The target was an integration host factor-like helix-two turn-helix domain-containing protein from an Actinomycetota bacterium.

Target sequence: MQNLFFKIDDARLIRQKRAEIKRDLKKGILTVQELFNKGSDKGIDYRKLISNMKLYEIIISLPDFGKVRTEKLMKKLNINYCKRLRGLGKNQERKFFQYFNIGSQINDSK

Starting nanobody (VHH), numbered sequentially along the chain: QVQLVESGGGLVQAGGSLRLSCAASGSISKYYRLGWYRQAPGKQRELVAAIARGDILIYADSVKGRFTLSRDNAKNTVYLQMNSLKPEDTAVYYCNVQGGPSYWGQGTQVTVSS

The two are predicted to dock like this:
């Protein structure tokens, strides 16, 4: 019962949370740096939640990242538009984190 | 590649006021989020106040009603007016702007004595 309930509710919850993330990114209420630093919050593992999202859909959700700017960035990073976060290679992830200064802005600036 | 320089920090008595300024080397109007963070000794850096897209104001609960964030796009400057200061407001205050990538100033020390 509970396992079947998690399967159904997990899928709906996952879609709902991903939509909330994209909405909050678009408004600037959530930054991409904050998204990657959330960890587990209120029983939700945010790194697992976003791992199957396309990098493209995260970047294009940021303010002032339209189709052209997003595509130019992904070409610069050498990341295919269909690539999901869990599928990023080490170099791709490093370049993505470096571009957005993920890990350096919330952490010690010294 | 913007450079941010904070000023206006210092030592102030509890109940007093300070106004922090953040001067940017370029236009701040192209960034979709502008704000201030602070870091006290032994603590993680935390958001204090931000202006997000659509002029949505975000304040930490601990500073609501006491701190006011504003900006002057013509002067490329972001301000934080801090009133009714408390000893727990003691921290290094950092200016931050978001264009996707995040950019930081070097910080300005605020010390509130009891």
């Amino acid at each position: 019962m509970q396992n079947l309930f998690f399967k159904i509710d997990d899928a709906r919850l996952i879609r709902q949370k991903r939509a909330e993330i994209k909405r909050d990114l678009k408004k600037g209420i959530l930054t991409v740096q904050e998204l990657f630093n959330k960890g587990s919050d209120k029983g939700i593992d945010y790194r697992k939640l976003i791992s199957n999202m396309k990098l493209y859909e995260i970047i294009i959700s940021l303010p002032d990242f339209g189709k052209v700017r997003t595509e130019k960035l992904m070409k610069k990073l050498n990341i295919n538009y269909c690539k999901r976060l869990r599928g990023l290679g080490k170099n791709q992830e490093r370049k993505f984190f470096q571009y957005f200064n993920i890990g350096s802005q919330i952490n010690d600036s010294k | 590649q913007v450079q941010l320089v904070e000023s206006g920090g210092g030592l102030v008595q509890a109940g007093g006021s300070l106004r922090l300024s953040c001067a940017a080397s370029g236009s701040i109007s192209k960034y979709y989020r502008l704000g201030w963070y602070r870091q006290a000794p032994g603590k993680q850096r935390e958001l204090v106040a931000a202006i997000a897209r659509g002029d949505i104001l975000i304040y930490a609960d601990s500073v609501k009603g006491r701190f006011t964030l504003s900006r002057d796009n013509a002067k490329n400057t972001v301000y934080l007016q801090m009133n009714s200061l408390k000893p727990e407001d003691t921290a290094v205050y950092y200016c931050n702007v978001q264009g996707g990538p995040s950019y930081w100033g070097q910080g300005t020390q605020v010390t509130v004595s009891s």

All structures and binding effects here were computed, and none has been measured in the lab.

## Mutant 1: S102E

With S102E in the binder's CDR3 loop, the complex was predicted to stay about as strong as before. Ser102 had made a backbone hydrogen bond to target Asn101, whereas the glutamate rested against target Gln33. Elsewhere, binder Arg53 lost its salt bridge to target Asp64. The starting design remained the parent sequence, the best so far and the basis for the next mutant.

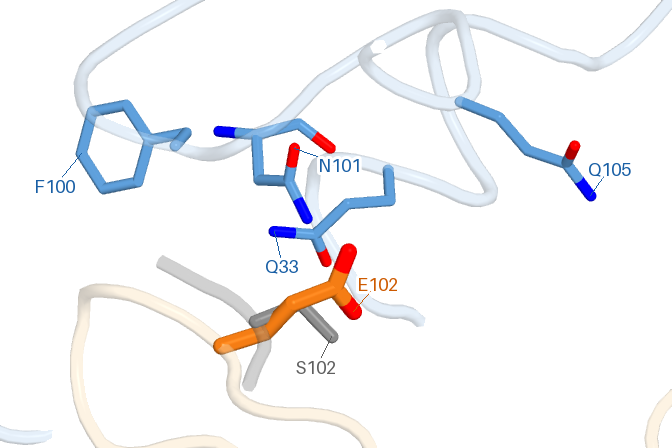
S102E, with the old side chain in gray, the new one in orange, and target Gln33, Phe100, Asn101 and Gln105 in blue. Throughout, dashed lines are the polar contacts of just the one model drawn; the text follows the consensus of the predictions, so the two can differ.

## Mutant 2: R53E

Once R53E was present in CDR2, the binder's hold was expected to loosen. Arg53 had shared a backbone hydrogen bond with target Lys27, leaned on Lys27 and Pro63, and paired with Asp64. The mutant could not be placed reliably on the target, so repulsion between the glutamate and Asp64 is only a possible cause. Arginine stayed.

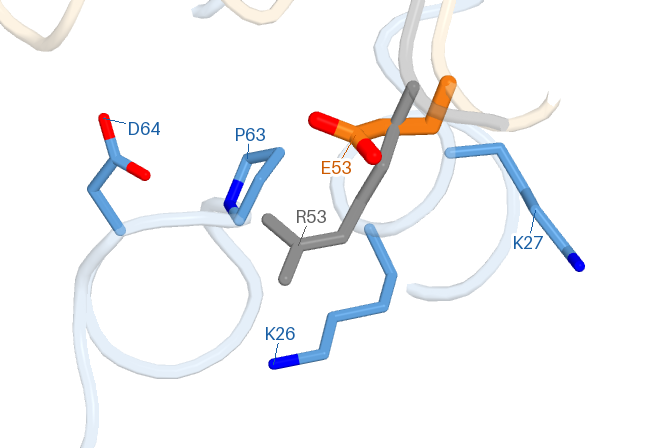
R53E beside target Lys26, Lys27, Pro63 and Asp64.

## Mutant 3: G99S

The G99S change in CDR3 seemed to help predicted binding, and it entered the parent sequence. Glycine had only grazed target Arg69, and serine did little more, brushing Phe65 and Arg69.

The gains lay elsewhere. Binder Tyr94 met target Ile106, binder Gln98 hydrogen-bonded to target Gln33, and the backbones of binder Ser102 and target Phe100 formed a hydrogen bond. Being less flexible than glycine, serine may have steadied the loop in a useful shape.

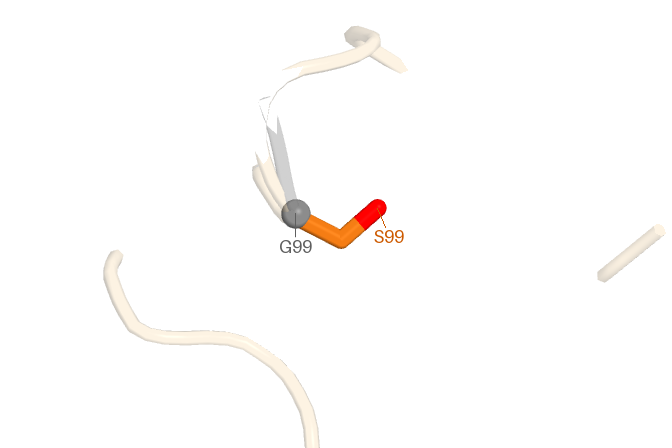
G99S, with no target residue near enough to be drawn.

## Mutant 4: S102A

Computed affinity after S102A stood above that of the parent sequence, and the alanine was kept. Like serine, it lay against target Gln33 and used its backbone to hydrogen-bond with target Phe100 and Asn101. Those bonds needed no hydroxyl group, which suggests why alanine was tolerated, but the unchanged contacts did not explain the gain.

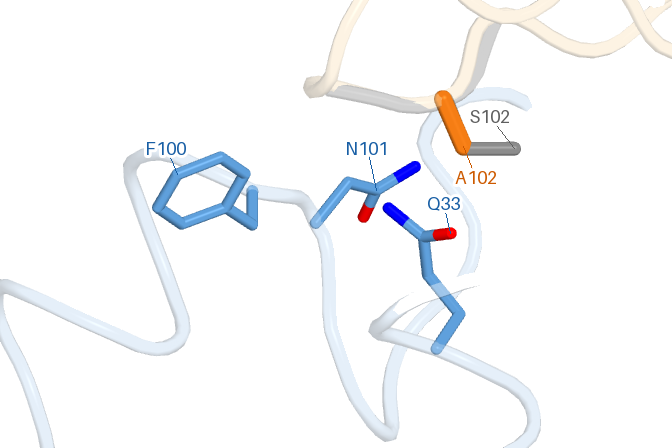
S102A with target Gln33, Phe100 and Asn101.

## Mutant 5: Y32L, R33P and R53L

Owing to Y32L, R33P and R53L together, the modelled complex weakened greatly, and no dependable binding pose emerged. In CDR1, Tyr32 had covered target Gly28 and Pro63. Its neighbour Arg33 had hydrogen-bonded to the target backbone at Gly28 and Ile29, touched Thr31 and formed a salt bridge with Glu34. Binder Arg53 had engaged target Lys27, Pro63 and Asp64.

Nonpolar side chains cannot replace salt bridges, and proline may also have distorted CDR1, but no single change could be blamed. All were discarded.

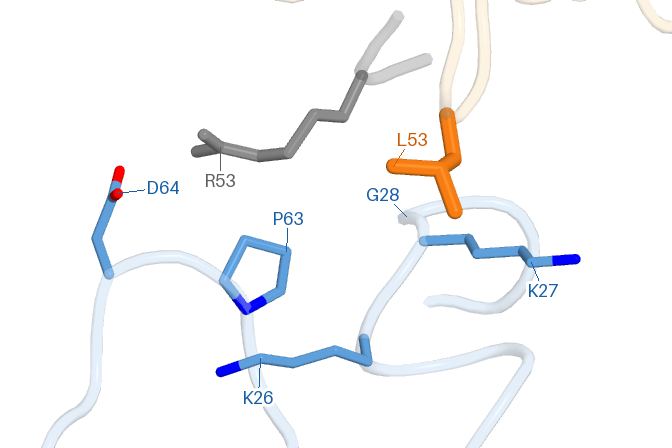
R53L, with the mutant laid onto the earlier design's pose, near target Lys26, Lys27, Gly28, Pro63 and Asp64.

## Mutant 6: Y32K

With Y32K in place, the binder's predicted grip loosened sharply. Lysine kept tyrosine's contact with target Pro63, gave up Gly28 and formed a salt bridge with Asp64, while binder Arg53 lost its own bridge to that residue.

Binder Arg53 gained contacts with target Lys26 and Lys27, and binder Ala52 replaced Ile56 against target Ile29. Binder Ala102 also lost its backbone bond to target Phe100. The new charge pair apparently did not make up for the missing ring and this reshuffling, and tyrosine stayed.

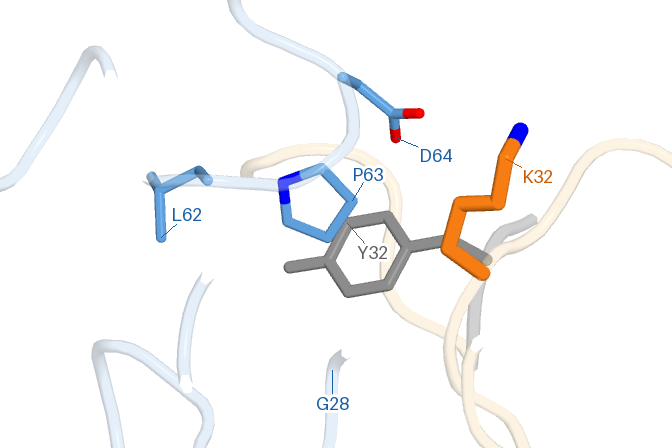
Y32K among target Gly28, Leu62, Pro63 and Asp64.

## Mutant 7: G100E

The G100E change in CDR3 seemed to do little for predicted binding and was not kept. Glycine's backbone had hydrogen-bonded to target Gln33. Glutamate also bonded to Gln33, lay against target Phe65 and Phe100, and made a backbone hydrogen bond to Arg69.

Binder Ala52 and Arg53 gained contacts too, but Arg53 lost its salt bridge and binder Pro101 came away from target Tyr99 and Phe100. Gains and losses may have cancelled.

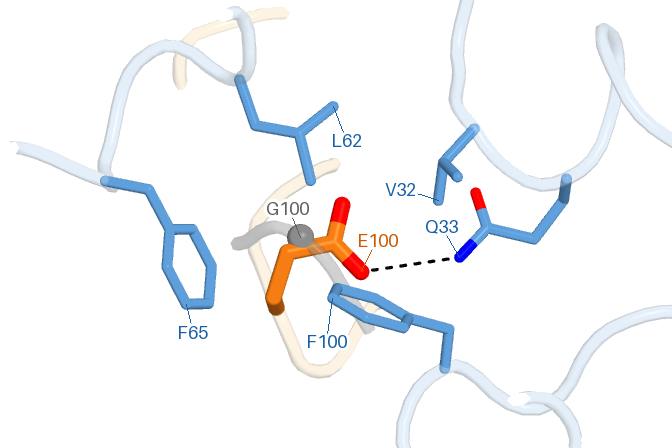
G100E with target Val32, Gln33, Leu62, Phe65 and Phe100.

## Mutant 8: Y32R, Q98N and P101L

Predicted affinity after Y32R, Q98N and P101L exceeded that of the parent sequence, and all three were carried forward. Arg32 kept tyrosine's contact with target Pro63 and traded Gly28 for a hydrogen bond to the Lys26 backbone. Asn98, like the longer glutamine, touched target Thr31 and bonded to Gln33. Leu101 took over proline's place against target Tyr99 and Phe100, whose rings suit a hydrophobic partner.

The whole pose shifted as well. Binder Arg33, Ala52 and Arg53 gained packing against target Gly28, Ile29 and Lys27, respectively. Arg53 lost its salt bridge to target Asp64, and binder Ala102 let go of target Gln33 and Phe100. This mutant alone could not show which change mattered.

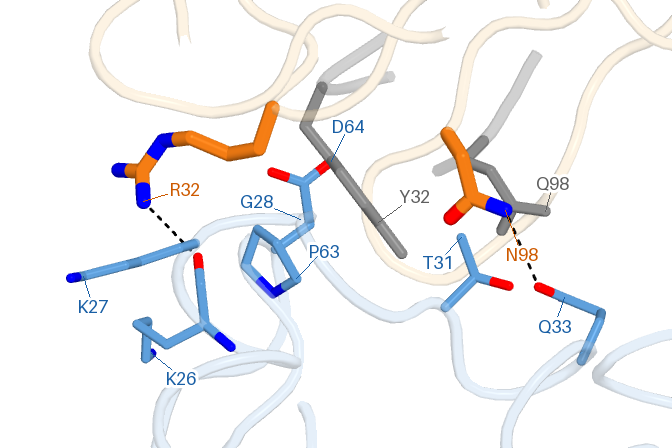
Y32R and Q98N with target Lys26, Lys27, Gly28, Thr31, Gln33, Pro63 and Asp64.

## Mutant 9: I58M, S99W and L101F

As a result of I58M, S99W and L101F, the complex was predicted to weaken greatly, and the set was dropped. In CDR2, Met58 touched target Ile29 as isoleucine had. Ser99, which in the shifted pose sat against target Asp64 and bonded to it backbone to backbone, gave way to a tryptophan resting on target Arg69.

Binder Phe101 kept leucine's contact with target Tyr99 but lost Phe100, and binder Arg32 lost its bond to target Lys26. The larger rings may have fitted CDR3 poorly.

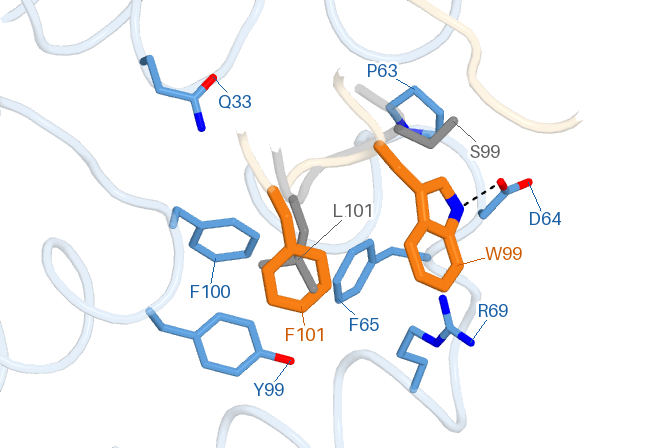
S99W and L101F near target Gln33, Pro63, Asp64, Phe65, Arg69, Tyr99 and Phe100.

## Mutant 10: S99W

With S99W alone, the binder's hold was again expected to loosen sharply. Tryptophan spread across target Asp64, Phe65 and Arg69, but serine's backbone bond to Asp64 disappeared, as did the bond from binder Arg32 to target Lys26.

This change was thus enough for a large predicted loss, even though it touched more of the target. Its bulk probably kept the backbones from approaching closely. Serine stayed.

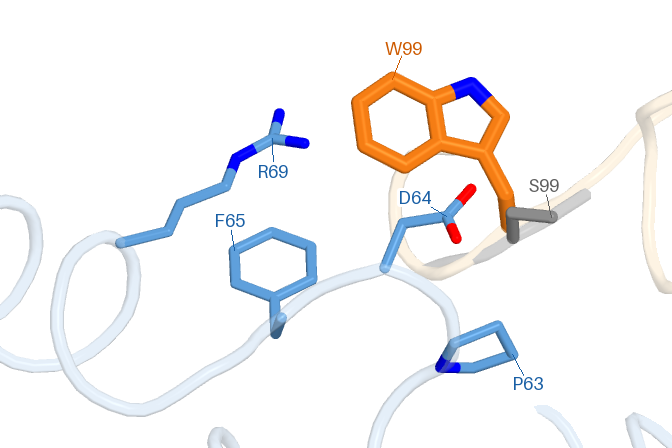
S99W beside target Pro63, Asp64, Phe65 and Arg69.

## Mutant 11: N98R

The N98R change seemed to hurt predicted binding badly and was rejected. Asn98 had nestled against target Thr31 and hydrogen-bonded to Gln33, while the mutant's placement was too uncertain to read contacts from. Both glutamine and asparagine had fitted here, so the site may prefer a neutral amide to a long, charged side chain.

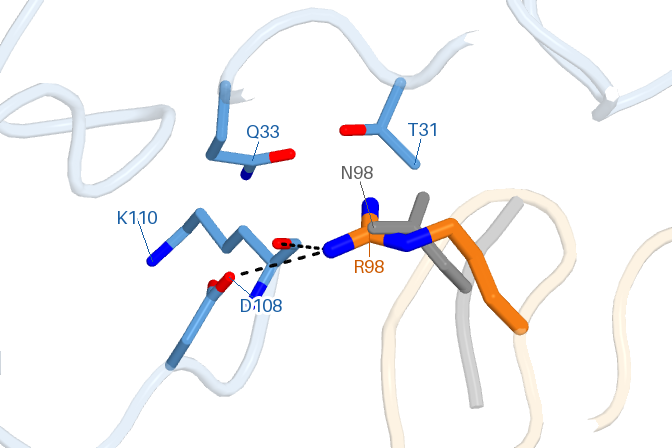
N98R with target Thr31, Gln33, Asp108 and Lys110.

## Mutant 12: R32Y

Modelled affinity after the reversion R32Y fell below that of the parent sequence. Tyrosine again covered target Gly28 and Pro63 but lacked arginine's bond to the Lys26 backbone. Binder Arg53 picked up a bond to that backbone and binder Ala102 regained target Gln33. However, binder Ser99 lost its hold on target Asp64, and binder Arg33 its packing against target Gly28.

This isolated Arg32 as useful alongside Asn98 and Leu101, perhaps because it supported the shifted pose, and it was retained.

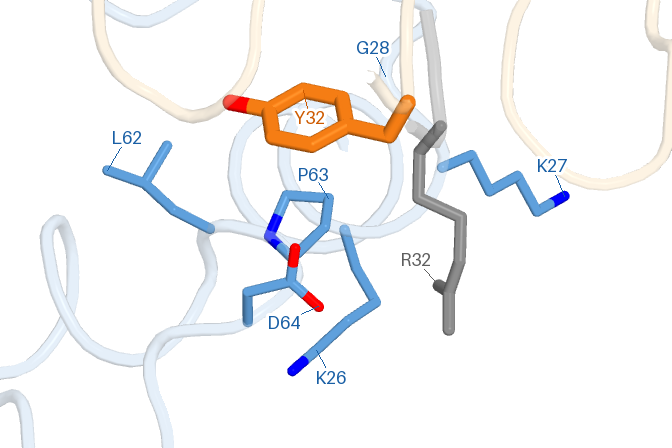
R32Y among target Lys26, Lys27, Gly28, Leu62, Pro63 and Asp64.

## Mutant 13: R53D

Owing to R53D, the modelled complex strengthened, and Asp53 joined the parent sequence. Like arginine, it lay against target Lys27 and shared a backbone hydrogen bond with it, so the contacts alone gave no explanation.

A negative charge plausibly suited the nearby target Lys26 and Lys27. Glutamate had fared poorly here, but it is longer and was tried when Arg53 still paired with target Asp64. By now there was no such bridge to lose.

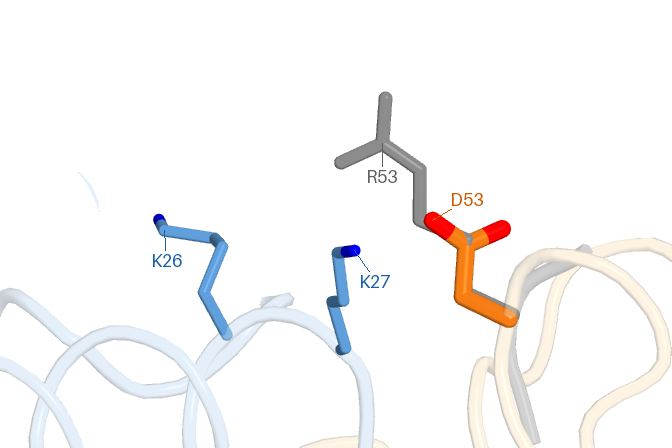
R53D next to target Lys26 and Lys27.

## Mutant 14: A52K, N98F and G100F

When A52K, N98F and G100F were present, the predicted hold loosened drastically, leaving no trustworthy pose. Binder Ala52 had tucked against target Gly28 and Ile29, binder Asn98 had engaged target Thr31 and Gln33, and the backbone of binder Gly100 had bonded to that same glutamine. Each replacement was much larger, so crowding was a plausible cause, though the effects could not be separated. None was kept.

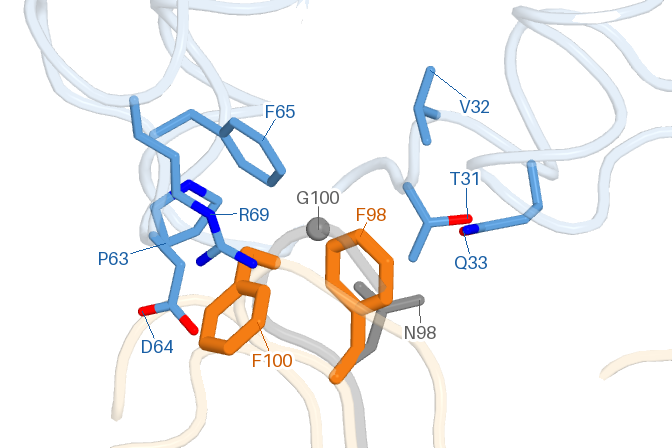
G100F and N98F, with the mutant laid onto the earlier design's pose, near target Thr31, Val32, Gln33, Pro63, Asp64, Phe65 and Arg69.

## Mutant 15: R32Y, G100Y and L101N

The R32Y, G100Y and L101N changes seemed to hurt computed binding severely and were set aside. Tyr32 again exchanged the bond to target Lys26 for contact with Gly28. Binder Tyr100 preserved the backbone bond to target Gln33 and reached target Phe65, Tyr99 and Phe100, but polar Asn101 on the binder only skimmed the rings that leucine had covered.

Binder Ser99 also lost its contact with target Pro63 and its backbone bond to Asp64, and binder Arg33 its packing against target Gly28. The drop exceeded that seen earlier for R32Y alone, suggesting that the CDR3 pair added to the cost.

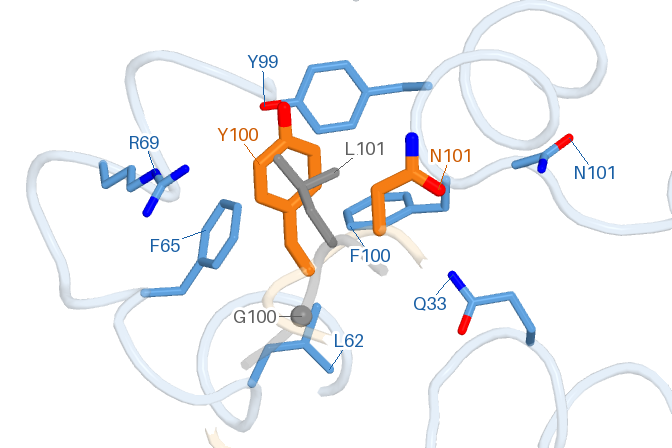
G100Y and L101N with target Gln33, Leu62, Phe65, Arg69, Tyr99, Phe100 and Asn101.

## Mutant 16: R33H

Predicted affinity after R33H stood far below that of the parent sequence, and the mutant found no convincing position on the target. Arg33 had bonded to the target backbone at Gly28 and Ile29, lain against Gly28 and Thr31, and paired with Glu34. Histidine is shorter and mostly uncharged, so it probably could not sustain that network. Arginine stayed.

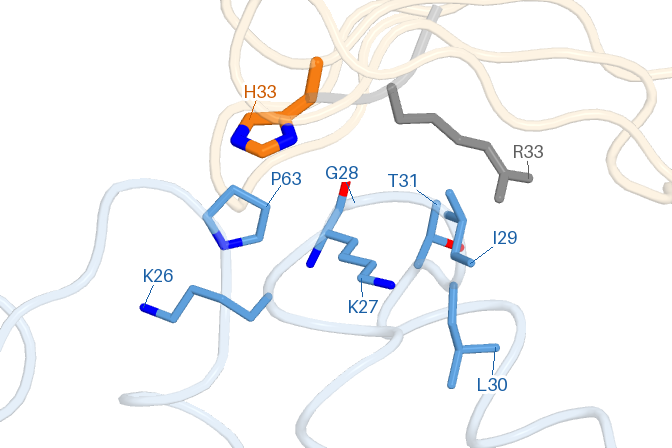
R33H near target Lys26, Lys27, Gly28, Ile29, Leu30, Thr31 and Pro63.

## Mutant 17: D53V

Because of D53V, the complex was predicted to weaken, and aspartate was retained. Valine made the same backbone bond and packing contact with target Lys27, so no missing contact accounted for the loss. The result fitted the idea that, in this pose, aspartate benefited from the positive charge of the target's lysines.

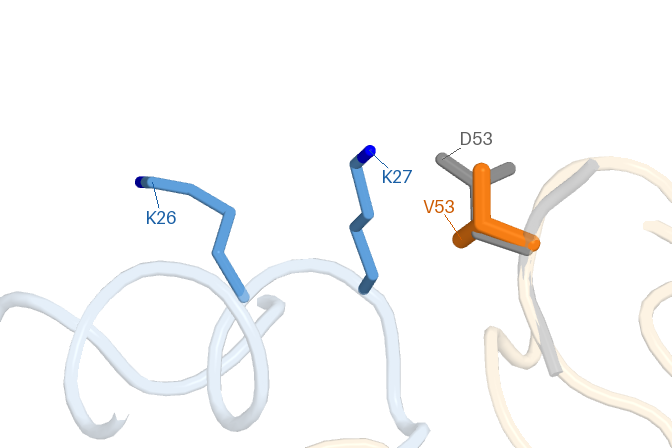
D53V beside target Lys26 and Lys27.

## Mutant 18: I58L

With I58L present, the binder's grip was expected to stay about the same. Leucine lay against target Ile29 just as isoleucine had, suggesting that this hydrophobic contact was not sensitive to where the side chain branched. The parent sequence kept Ile58.

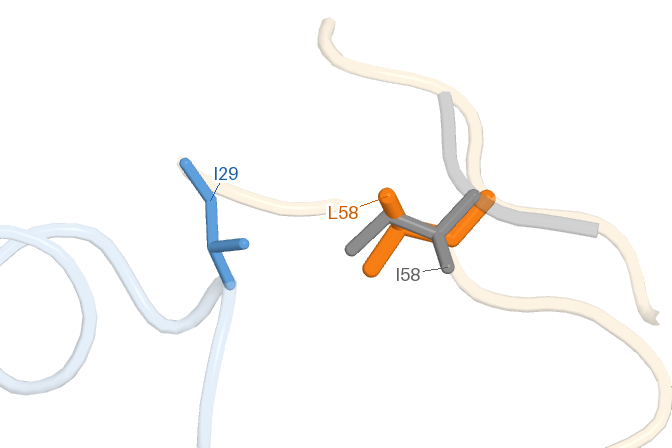
I58L with target Ile29.

## The final design

The best design overall was mutant 13, which carried Y32R, R53D, Q98N, G99S, P101L and S102A. It was predicted to bind far better than the starting nanobody, and its interface was modelled with confidence.

Final sequence: QVQLVESGGGLVQAGGSLRLSCAASGSISKYRRLGWYRQAPGKQRELVAAIADGDILIYADSVKGRFTLSRDNAKNTVYLQMNSLKPEDTAVYYCNVNSGLAYWGQGTQVTVSS

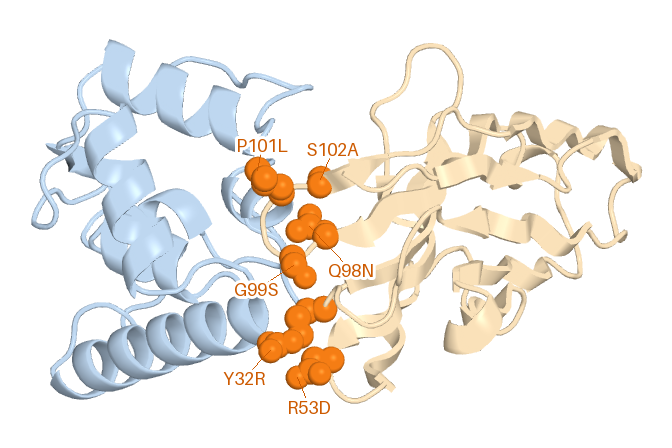
The whole final complex, with the target in pale blue, the binder in pale orange and the side chains that differ from the start as orange spheres.

## What this target wants from a binder

The predictions favored a binder that gripped the target from Lys26 to Glu34. In CDR1, that meant arginines at 32 and 33, both bonding to the target backbone, with Arg33 also pairing with target Glu34. In CDR2, Ala52, Ile56 and Ile58 formed a nonpolar patch around target Ile29, with leucine about as good at 58. Aspartate beat arginine and valine at 53 in the final pose. The binder's framework added hydrogen bonds from Tyr37 to target Glu34 and from Gln44 to target Gln105, though neither position was varied.

In CDR3, the predictions favored a neutral amide at 98 for target Thr31 and Gln33, and a small serine at 99 whose backbone could meet target Asp64. Glycine sufficed at binder position 100, leucine at 101 covered target Tyr99 and Phe100, and alanine was preferred to serine at 102.

They argued against lysine at binder position 32, histidine at 33, arginine at 98 and tryptophan at 99, and against restoring Tyr32 once the pose had shifted. More broadly, they favored preserving hydrogen bonds to the target's backbone over adding bulky side chains that touched more of its surface.